# Mutating a minibinder against a peroxiredoxin

The target was a thioredoxin-dependent peroxiredoxin from Sutterellaceae.

Target sequence: MTDGRDLKAGDKAPDFELMTDAGESVRLSELRGHKVILYFYPEDNTPGCTAQAQDFRDTIKDFKALGYSIYGVSNDNQASHCDFRDRYKLTFPLLCDTDRTVSNLYGVMTEQVKDGKPRIRIERSTFVIDENGVLTHVLRNVVARVHVGELLKLLSGKDA

Starting binder sequence: DKEEAKFIYNRLDAAYKLFQRMKRRYLREAKKNGEYSEERLRKIRRMDKMFYNLFKILEEEVDD

This is the structural model for those sequences.
Amino acid sequence: MTDGRDLKAGDKAPDFELMTDAGESVRLSELRGHKVILYFYPEDNTPGCTAQAQDFRDTIKDFKALGYSIYGVSNDNQASHCDFRDRYKLTFPLLCDTDRTVSNLYGVMTEQVKDGKPRIRIERSTFVIDENGVLTHVLRNVVARVHVGELLKLLSGKDA
Amino acid sequence: DKEEAKFIYNRLDAAYKLFQRMKRRYLREAKKNGEYSEERLRKIRRMDKMFYNLFKILEEEVDD
Repeated sequence: MTDGRDLKAGDKAPDFELMTDAGESVRLSELRGHKVILYFYPEDNTPGCTAQAQDFRDTIKDFKALGYSIYGVSNDNQASHCDFRDRYKLTFPLLCDTDRTVSNLYGVMTEQVKDGKPRIRIERSTFVIDENGVLTHVLRNVVARVHVGELLKLLSGKDA
Repeated sequence: DKEEAKFIYNRLDAAYKLFQRMKRRYLREAKKNGEYSEERLRKIRRMDKMFYNLFKILEEEVDD
């Protein structure tokens, strides 16, 4: 089993199954035939995570025109995701990785030390997956406020 | 503190939204007219980098 931190373009995206904010099950391997943007973020309702989600909402038609479906992942539970979606009128599923199993699988958990105490933080990351379940882009440590615009440029083939 | 960081974030975000509107308007008009100012494009790229760096720092404070 490859360490999730070693995932790179050309690798098969690790399979998983998670519940959405709407209570529906999503299994990545059942999404073959569709392109997927899978993004990980630290926490619902924080300013950076909110800006990123709103940017995806505001540009979702552009991503869909390129053939992509968007899925957001955090360790928040279904109730939190429902509130986040309702508050900001989000238009894509939010996946509940409450035990952080999928975050670990994708290598987006980082250990930090703050005031001498260890803590786990979700590294803001985006995985772009083609119709065959193969990673085409692995984008780690992204800046939330500008990332969605940069991602759209990247996937549309326009120069930065 | 966290509330102060959120206040600063909101002010930065408001400025960023204004910049993005002005940038998009300029690029659209320049494309229609076929006339781009290299000096204006350089300033836009410099401002893009400035906002990127500020958000990178501030997000660590407000999403923490």

All structures and binding effects described here were computed, not measured.

## The first helix, facing target Arg145 and Pro47

The first variant was D13S+K17E. Binder Asp13 had formed a salt bridge with target Arg145, while Lys17 had placed a positive charge near that same arginine. The pair was predicted to strengthen binding and became the running best. Ser13 hydrogen-bonded to Arg145 and Glu17 grazed it, although binder Asp64 lost a salt bridge to target Arg121. Relief of charge repulsion may have helped, but neither mutation was tested alone.

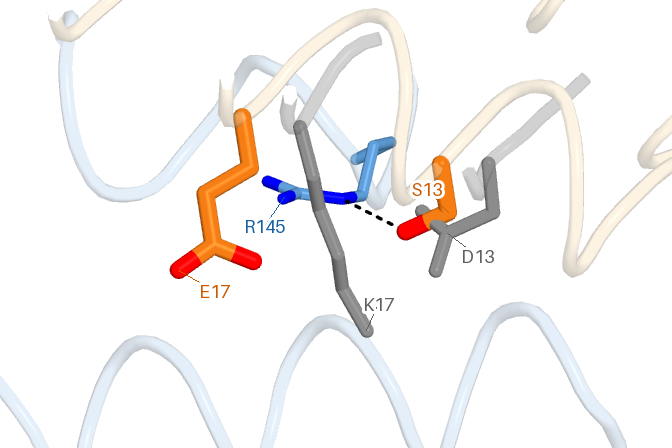
D13S+K17E near target Arg145, with old side chains gray, new ones orange and target residues blue. In every panel, a dashed line is a polar contact in that particular model; the description keeps to bonds found in a majority of the models.

Y9E+Y52Q+F55I replaced three aromatic residues. Binder Tyr9 had rested on target Pro47 and Gly48, Tyr52 on target Val143 and Val146, and Phe55 on target Arg145. The variant ranked far lower than the running best and could not be placed reliably on the target. Losing so much flat, largely nonpolar surface probably undermined the fit.

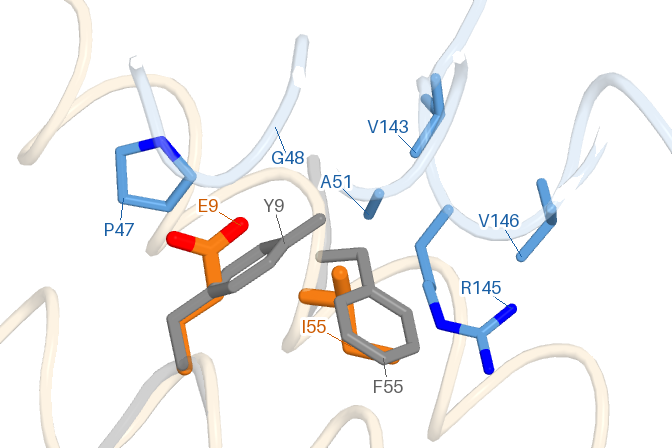
Y9E and F55I laid onto the earlier pose, near target Pro47, Gly48 and Arg145.

K6G+Y9W changed two binder residues that both touched target Pro47. By the model, this variant was less likely to bind. Trp9 kept the tyrosine's contacts and also reached target Arg145, but Gly6 made no lasting contact. Binder Glu59 gained a salt bridge to target Arg124 and lost its hydrogen bond to the Arg145 backbone. Glycine may have loosened the helix, or the larger ring may have disturbed its neighbors.

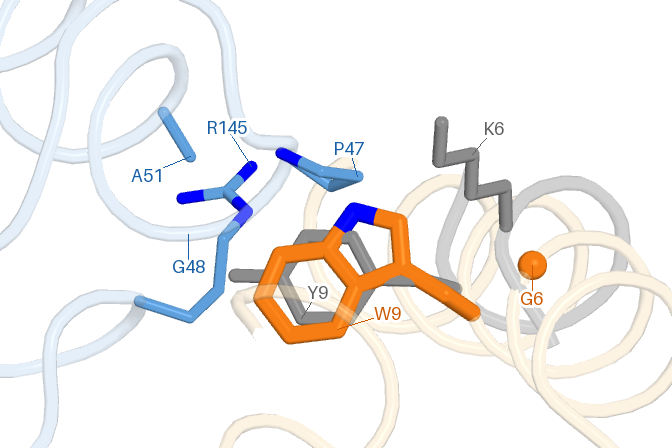
K6G+Y9W beside target Pro47, Gly48, Ala51 and Arg145.

## The target's valine patch and Pro47

In the second helix, Y52I+K56M altered binder Tyr52, which covered target Val143 and Val146, and binder Lys56, which leaned on Val143. The pair was predicted to weaken binding greatly. Met56 still touched Val143, but Ile52 reached only Val146. A short, branched side chain seemed unable to span the patch despite being hydrophobic, though the loss of lysine may also have mattered.

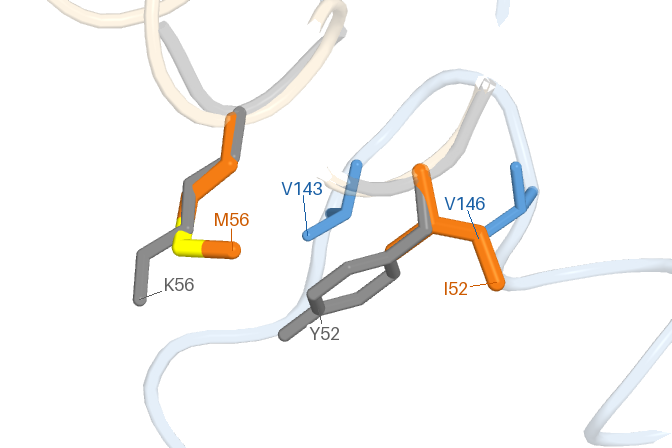
Y52I+K56M against target Val143 and Val146.

K6I+Y9L put aliphatic side chains at the two first-helix positions lying against target Pro47. It ranked far below the running best. The binder shifted, with Leu9 moving onto target Arg145 and Ile6 only brushing Pro47. Binder Ser13 lost its hydrogen bond, and binder Tyr16 and Val62 came away from Arg145 and Pro47, respectively. The ring at position 9 may have been holding the binder in register.

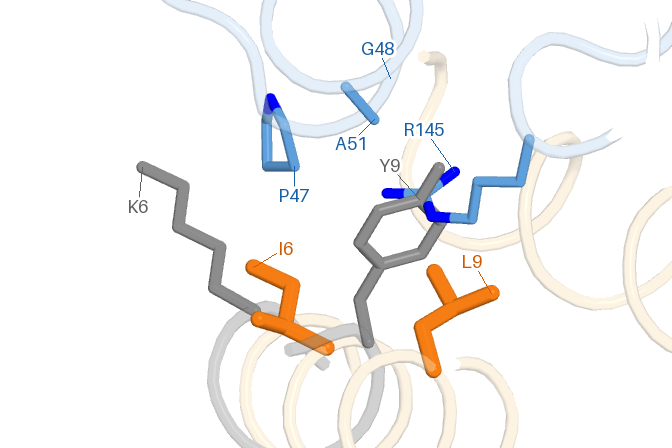
K6I+Y9L with target Pro47, Gly48, Ala51 and Arg145.

## The binder's tail and the helix contacts

S13L+D63N+D64H changed the serine bonded to target Arg145 and both aspartates of the binder's tail. Asp63 had hydrogen-bonded to target Thr46 and the Gly48 backbone and formed a salt bridge with target Arg124. Asp64 had paired with target Lys114 and bonded through its backbone to target Arg119. The model judged this variant far less likely to bind and found no dependable placement for it. Removing two negative charges from a basic site was a likely cause, with the bulkier Leu13 a possible contributor.

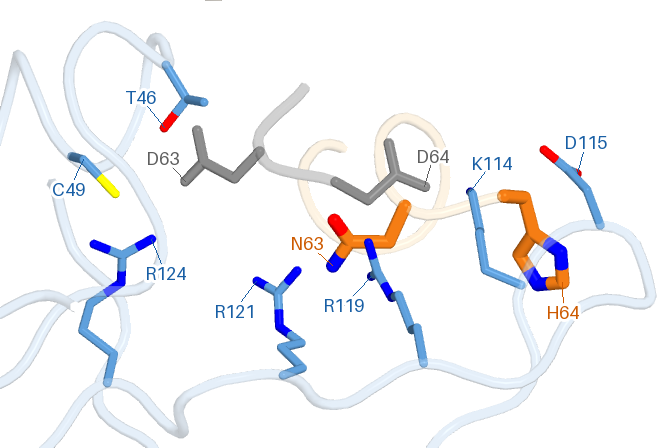
D63N and D64H laid onto the earlier pose, among target Thr46, Lys114, Arg119, Arg121 and Arg124.

In L27F+Y52H, the old binder leucine had touched target Ala160, and the tyrosine had covered the target's valine patch. The variant ranked lower. His52 kept both valine contacts and added a hydrogen bond to target Glu150, but Phe27 had no stable contact, and binder Asp64 lost its backbone bond to target Arg119. The new hydrogen bond apparently did not make up for those losses or for the smaller ring at position 52.

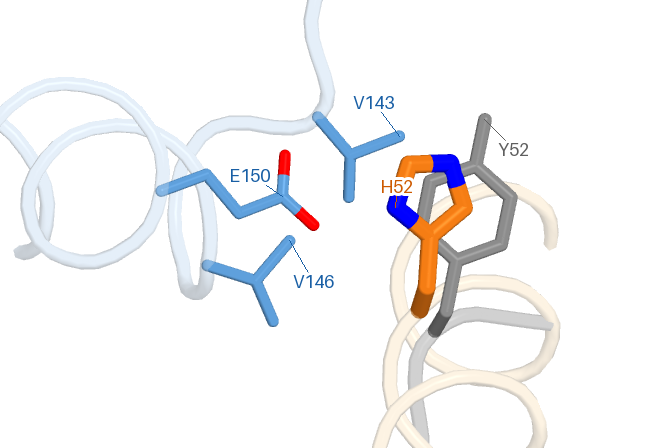
Y52H beside target Val143, Val146 and Glu150.

E17A+D63Y removed two binder acids, one at the fringe of target Arg145 and one held by target Thr46, Gly48 and Arg124. Binding was predicted to weaken. Ala17 stayed at the fringe, while Tyr63 lay against target Pro42 and Arg121 without the aspartate's hydrogen bonds or salt bridge. This suggested that the site suited a compact carboxylate better than a large ring.

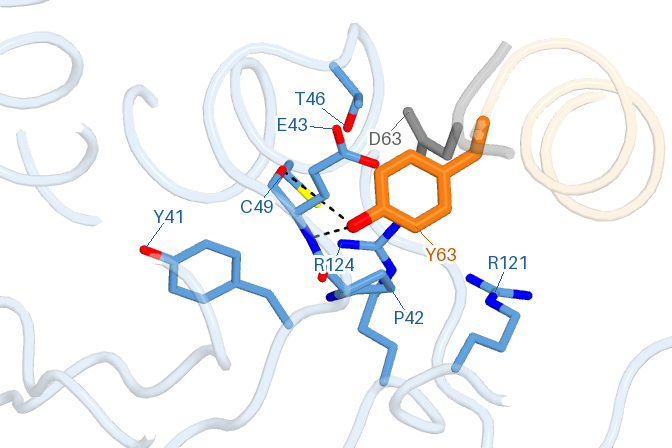
D63Y among target Pro42, Thr46, Arg121 and Arg124.

## Along target Val143 to Glu150

E17R+Y52K introduced positive charges where binder Glu17 had skimmed target Arg145 and binder Tyr52 had covered the valines. It ranked about level with the running best, which was retained. Lys52 touched both valines and formed a salt bridge with target Glu150. Arg17, however, brought like charge close to Arg145, and binder Ser13 and Asp64 lost their hydrogen bonds to the target. Gains and losses may have canceled, or each may have been small.

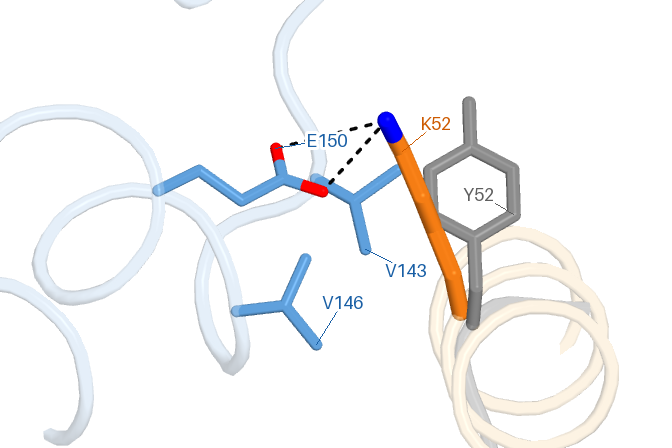
Y52K with target Val143, Val146 and Glu150.

E17P+E59M combined a mutation at peripheral binder position 17 with one at Glu59, which had nestled against target Val143 and Ala144 and hydrogen-bonded to the backbone of target Ala144 and Arg145. Predicted binding weakened sharply, and no reliable bound arrangement emerged. Methionine cannot reproduce a carboxylate's hydrogen bonds, and proline tends to break a helix, so either could have been responsible.

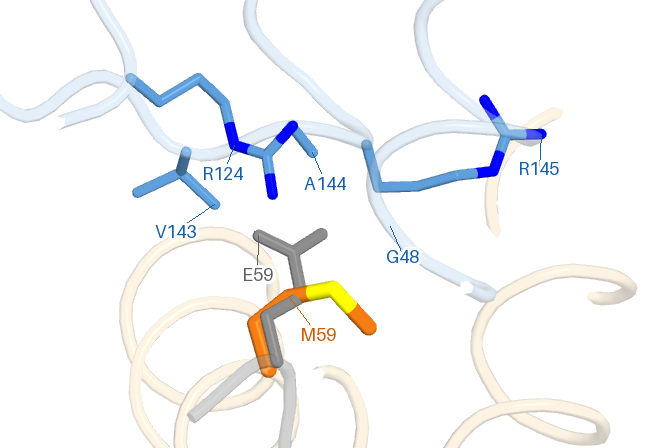
E59M near target Val143, Ala144 and Arg145.

A15I+Y52K again replaced the tyrosine on the target's valines, this time together with binder Ala15, which had no regular contact. By the model, the variant was about as likely to bind as the running best, and it was not carried forward. Ile15 stayed off the target, while Lys52 again spanned both valines and paired with target Glu150. Lysine's long hydrocarbon stem and charged tip seemed a fair substitute for the ring.

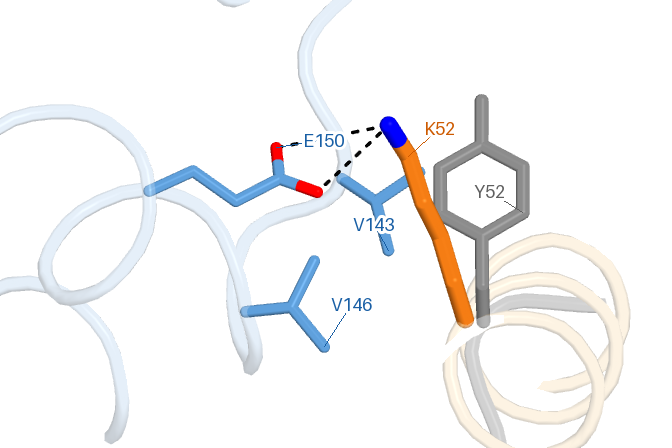
Y52K, from A15I+Y52K, beside target Val143, Val146 and Glu150.

## The two interface tyrosines and the tail

Y52A+D64E shortened the binder side chain over the valine patch and lengthened the terminal one, which had engaged target Lys114 and Arg119. The variant ranked lower than the running best. Ala52 touched only target Val146. Glu64 still lay against Lys114 but made neither the salt bridge nor the backbone bond to Arg119. Reach probably mattered at position 52, and keeping the charge at 64 did not preserve its contacts.

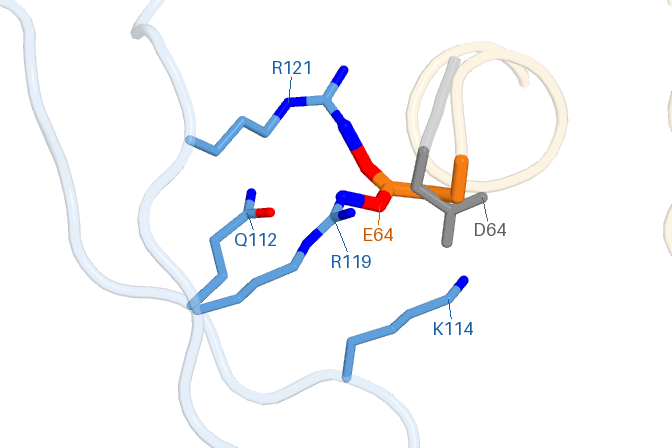
D64E near target Gln112, Lys114, Arg119 and Arg121.

Y9L+E17L+E60L placed leucines at binder Tyr9, which sat on target Pro47 and Gly48, and at two glutamates with little or no target contact. It was much less likely to bind, by the model. As in K6I+Y9L, the binder shifted, Leu9 moved to target Arg145, and binder Tyr16 and Val62 lost their contacts with Arg145 and Pro47. Binder Lys6 also left Pro47, and new contacts from binder Phe55 and Glu59 did not compensate. A similar shift with different partner mutations pointed to Y9L as the likely cause.

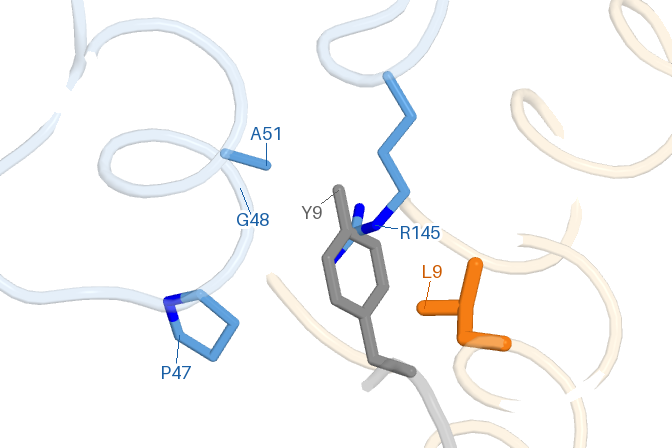
Y9L beside target Pro47, Gly48, Ala51 and Arg145.

## The binder's outer surface and chain ends

A5L+R11E+K43M changed three binder residues with no persistent target contact. The variant ranked higher and became the running best. None of the new side chains engaged the target, although binder Asp63 gained a hydrogen bond to the backbone of target Cys49. Contacts at the mutated sites did not explain the gain; an indirect effect on helix stability or overall charge was possible.

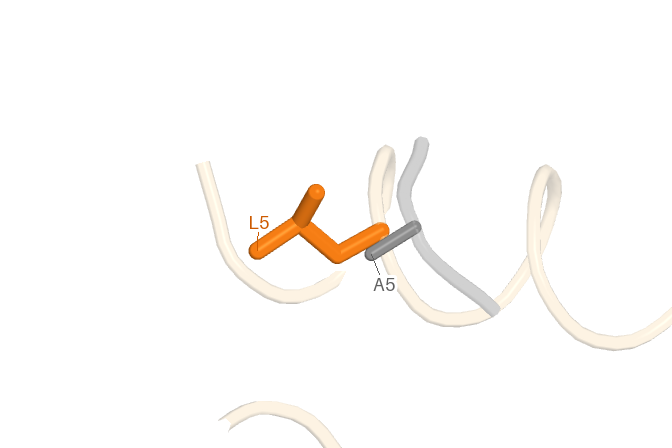
A5L, with no target residue close enough to be drawn.

Built on that design, Y9Q+V62N+D64E altered binder Tyr9 and Val62, both against target Pro47, and binder Asp64, now salt-bridged to target Lys114, Arg119 and Arg121. It was predicted to weaken binding severely, and its position on the target was uncertain. Polar amides were probably poor partners for the nonpolar proline ring, and the longer terminal acid may have added to the cost.

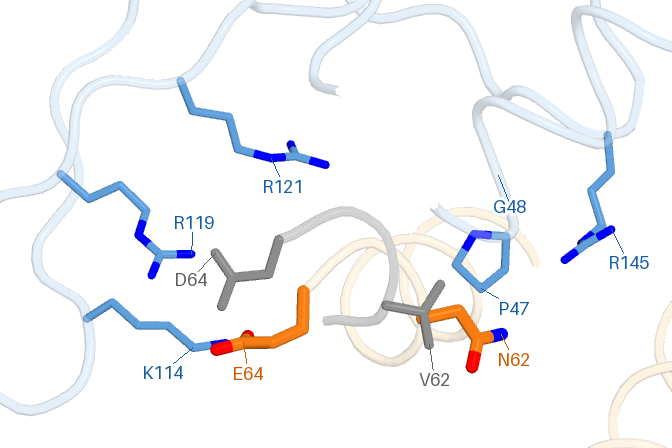
V62N and D64E laid onto the earlier pose, near target Pro47, Lys114, Arg119 and Arg121.

In F19Y+I57V+E60K, binder Phe19 and Ile57 had no consistent target contact, and Glu60 only grazed target Arg121. Predicted binding was essentially unchanged, so the running best stayed. None of the replacements held a contact with the target, which may be why even a charge reversal was tolerated.

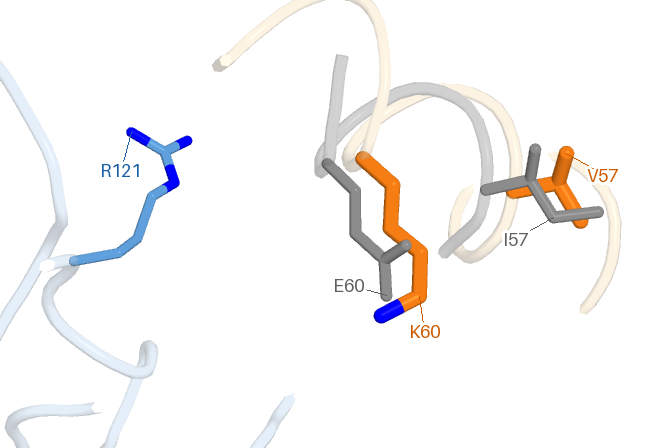
I57V and E60K with target Arg121.

D1S+Q20L changed the binder's first residue and a first-helix glutamine, neither of which had a settled partner on the target. The variant ranked about the same and was not kept. Ser1 and Leu20 likewise stayed out of the interface, so the added hydrophobic surface presumably had nothing to bury against.

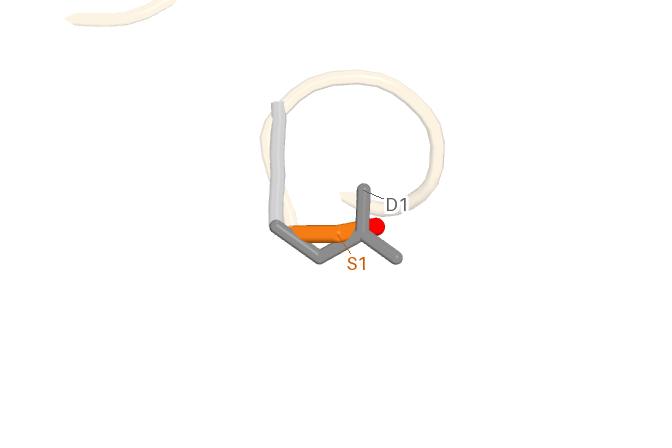
D1S, with no target residue near enough to appear.

## The interface as a whole

The best design overall was A5L+R11E+D13S+K17E+K43M. It ranked higher than the starting binder, and its interface was predicted with confidence.

Final binder sequence: DKEELKFIYNELSAAYELFQRMKRRYLREAKKNGEYSEERLRMIRRMDKMFYNLFKILEEEVDD

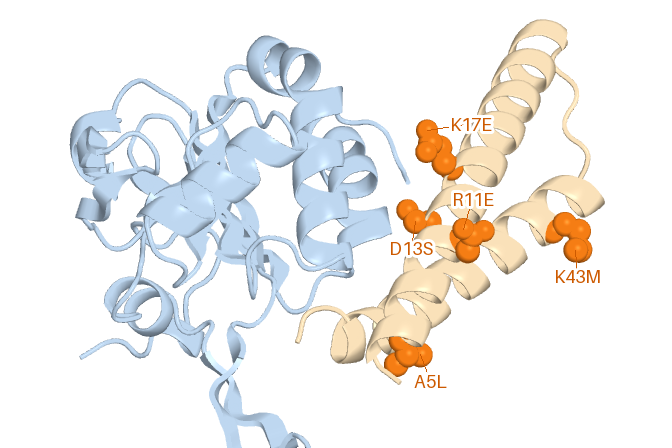
The whole final complex, with the target pale blue, the binder pale orange and side chains that differ from the start as orange spheres.

The predictions favored nonpolar cover for two parts of the target. At target Pro47 and Gly48, they favored binder Tyr9, supported by Lys6 and Val62. Across target Val143 and Val146, they favored a long side chain at binder position 52, either tyrosine or a lysine that also reached target Glu150. Binder Tyr16, Phe55 and Lys56 completed the packing along target Val143 to Val146, and the binder pair Ser13 and Glu17 was preferred to the original aspartate and lysine beside target Arg145.

They also favored three precisely placed binder acids: Glu59 against the backbone of target Ala144 and Arg145, Asp63 among target Thr46, Gly48, Cys49 and Arg124, and Asp64 beside target Lys114, Arg119 and Arg121.

Because mutations always came in groups, rules for single positions remain inferences. With that caution, the predictions argued against leucine or non-aromatic polar residues at binder position 9, short side chains at 52, neutralizing the three acids or lengthening Asp64, and glycine or proline within the first helix. Positions away from the target appeared to leave the most room for change.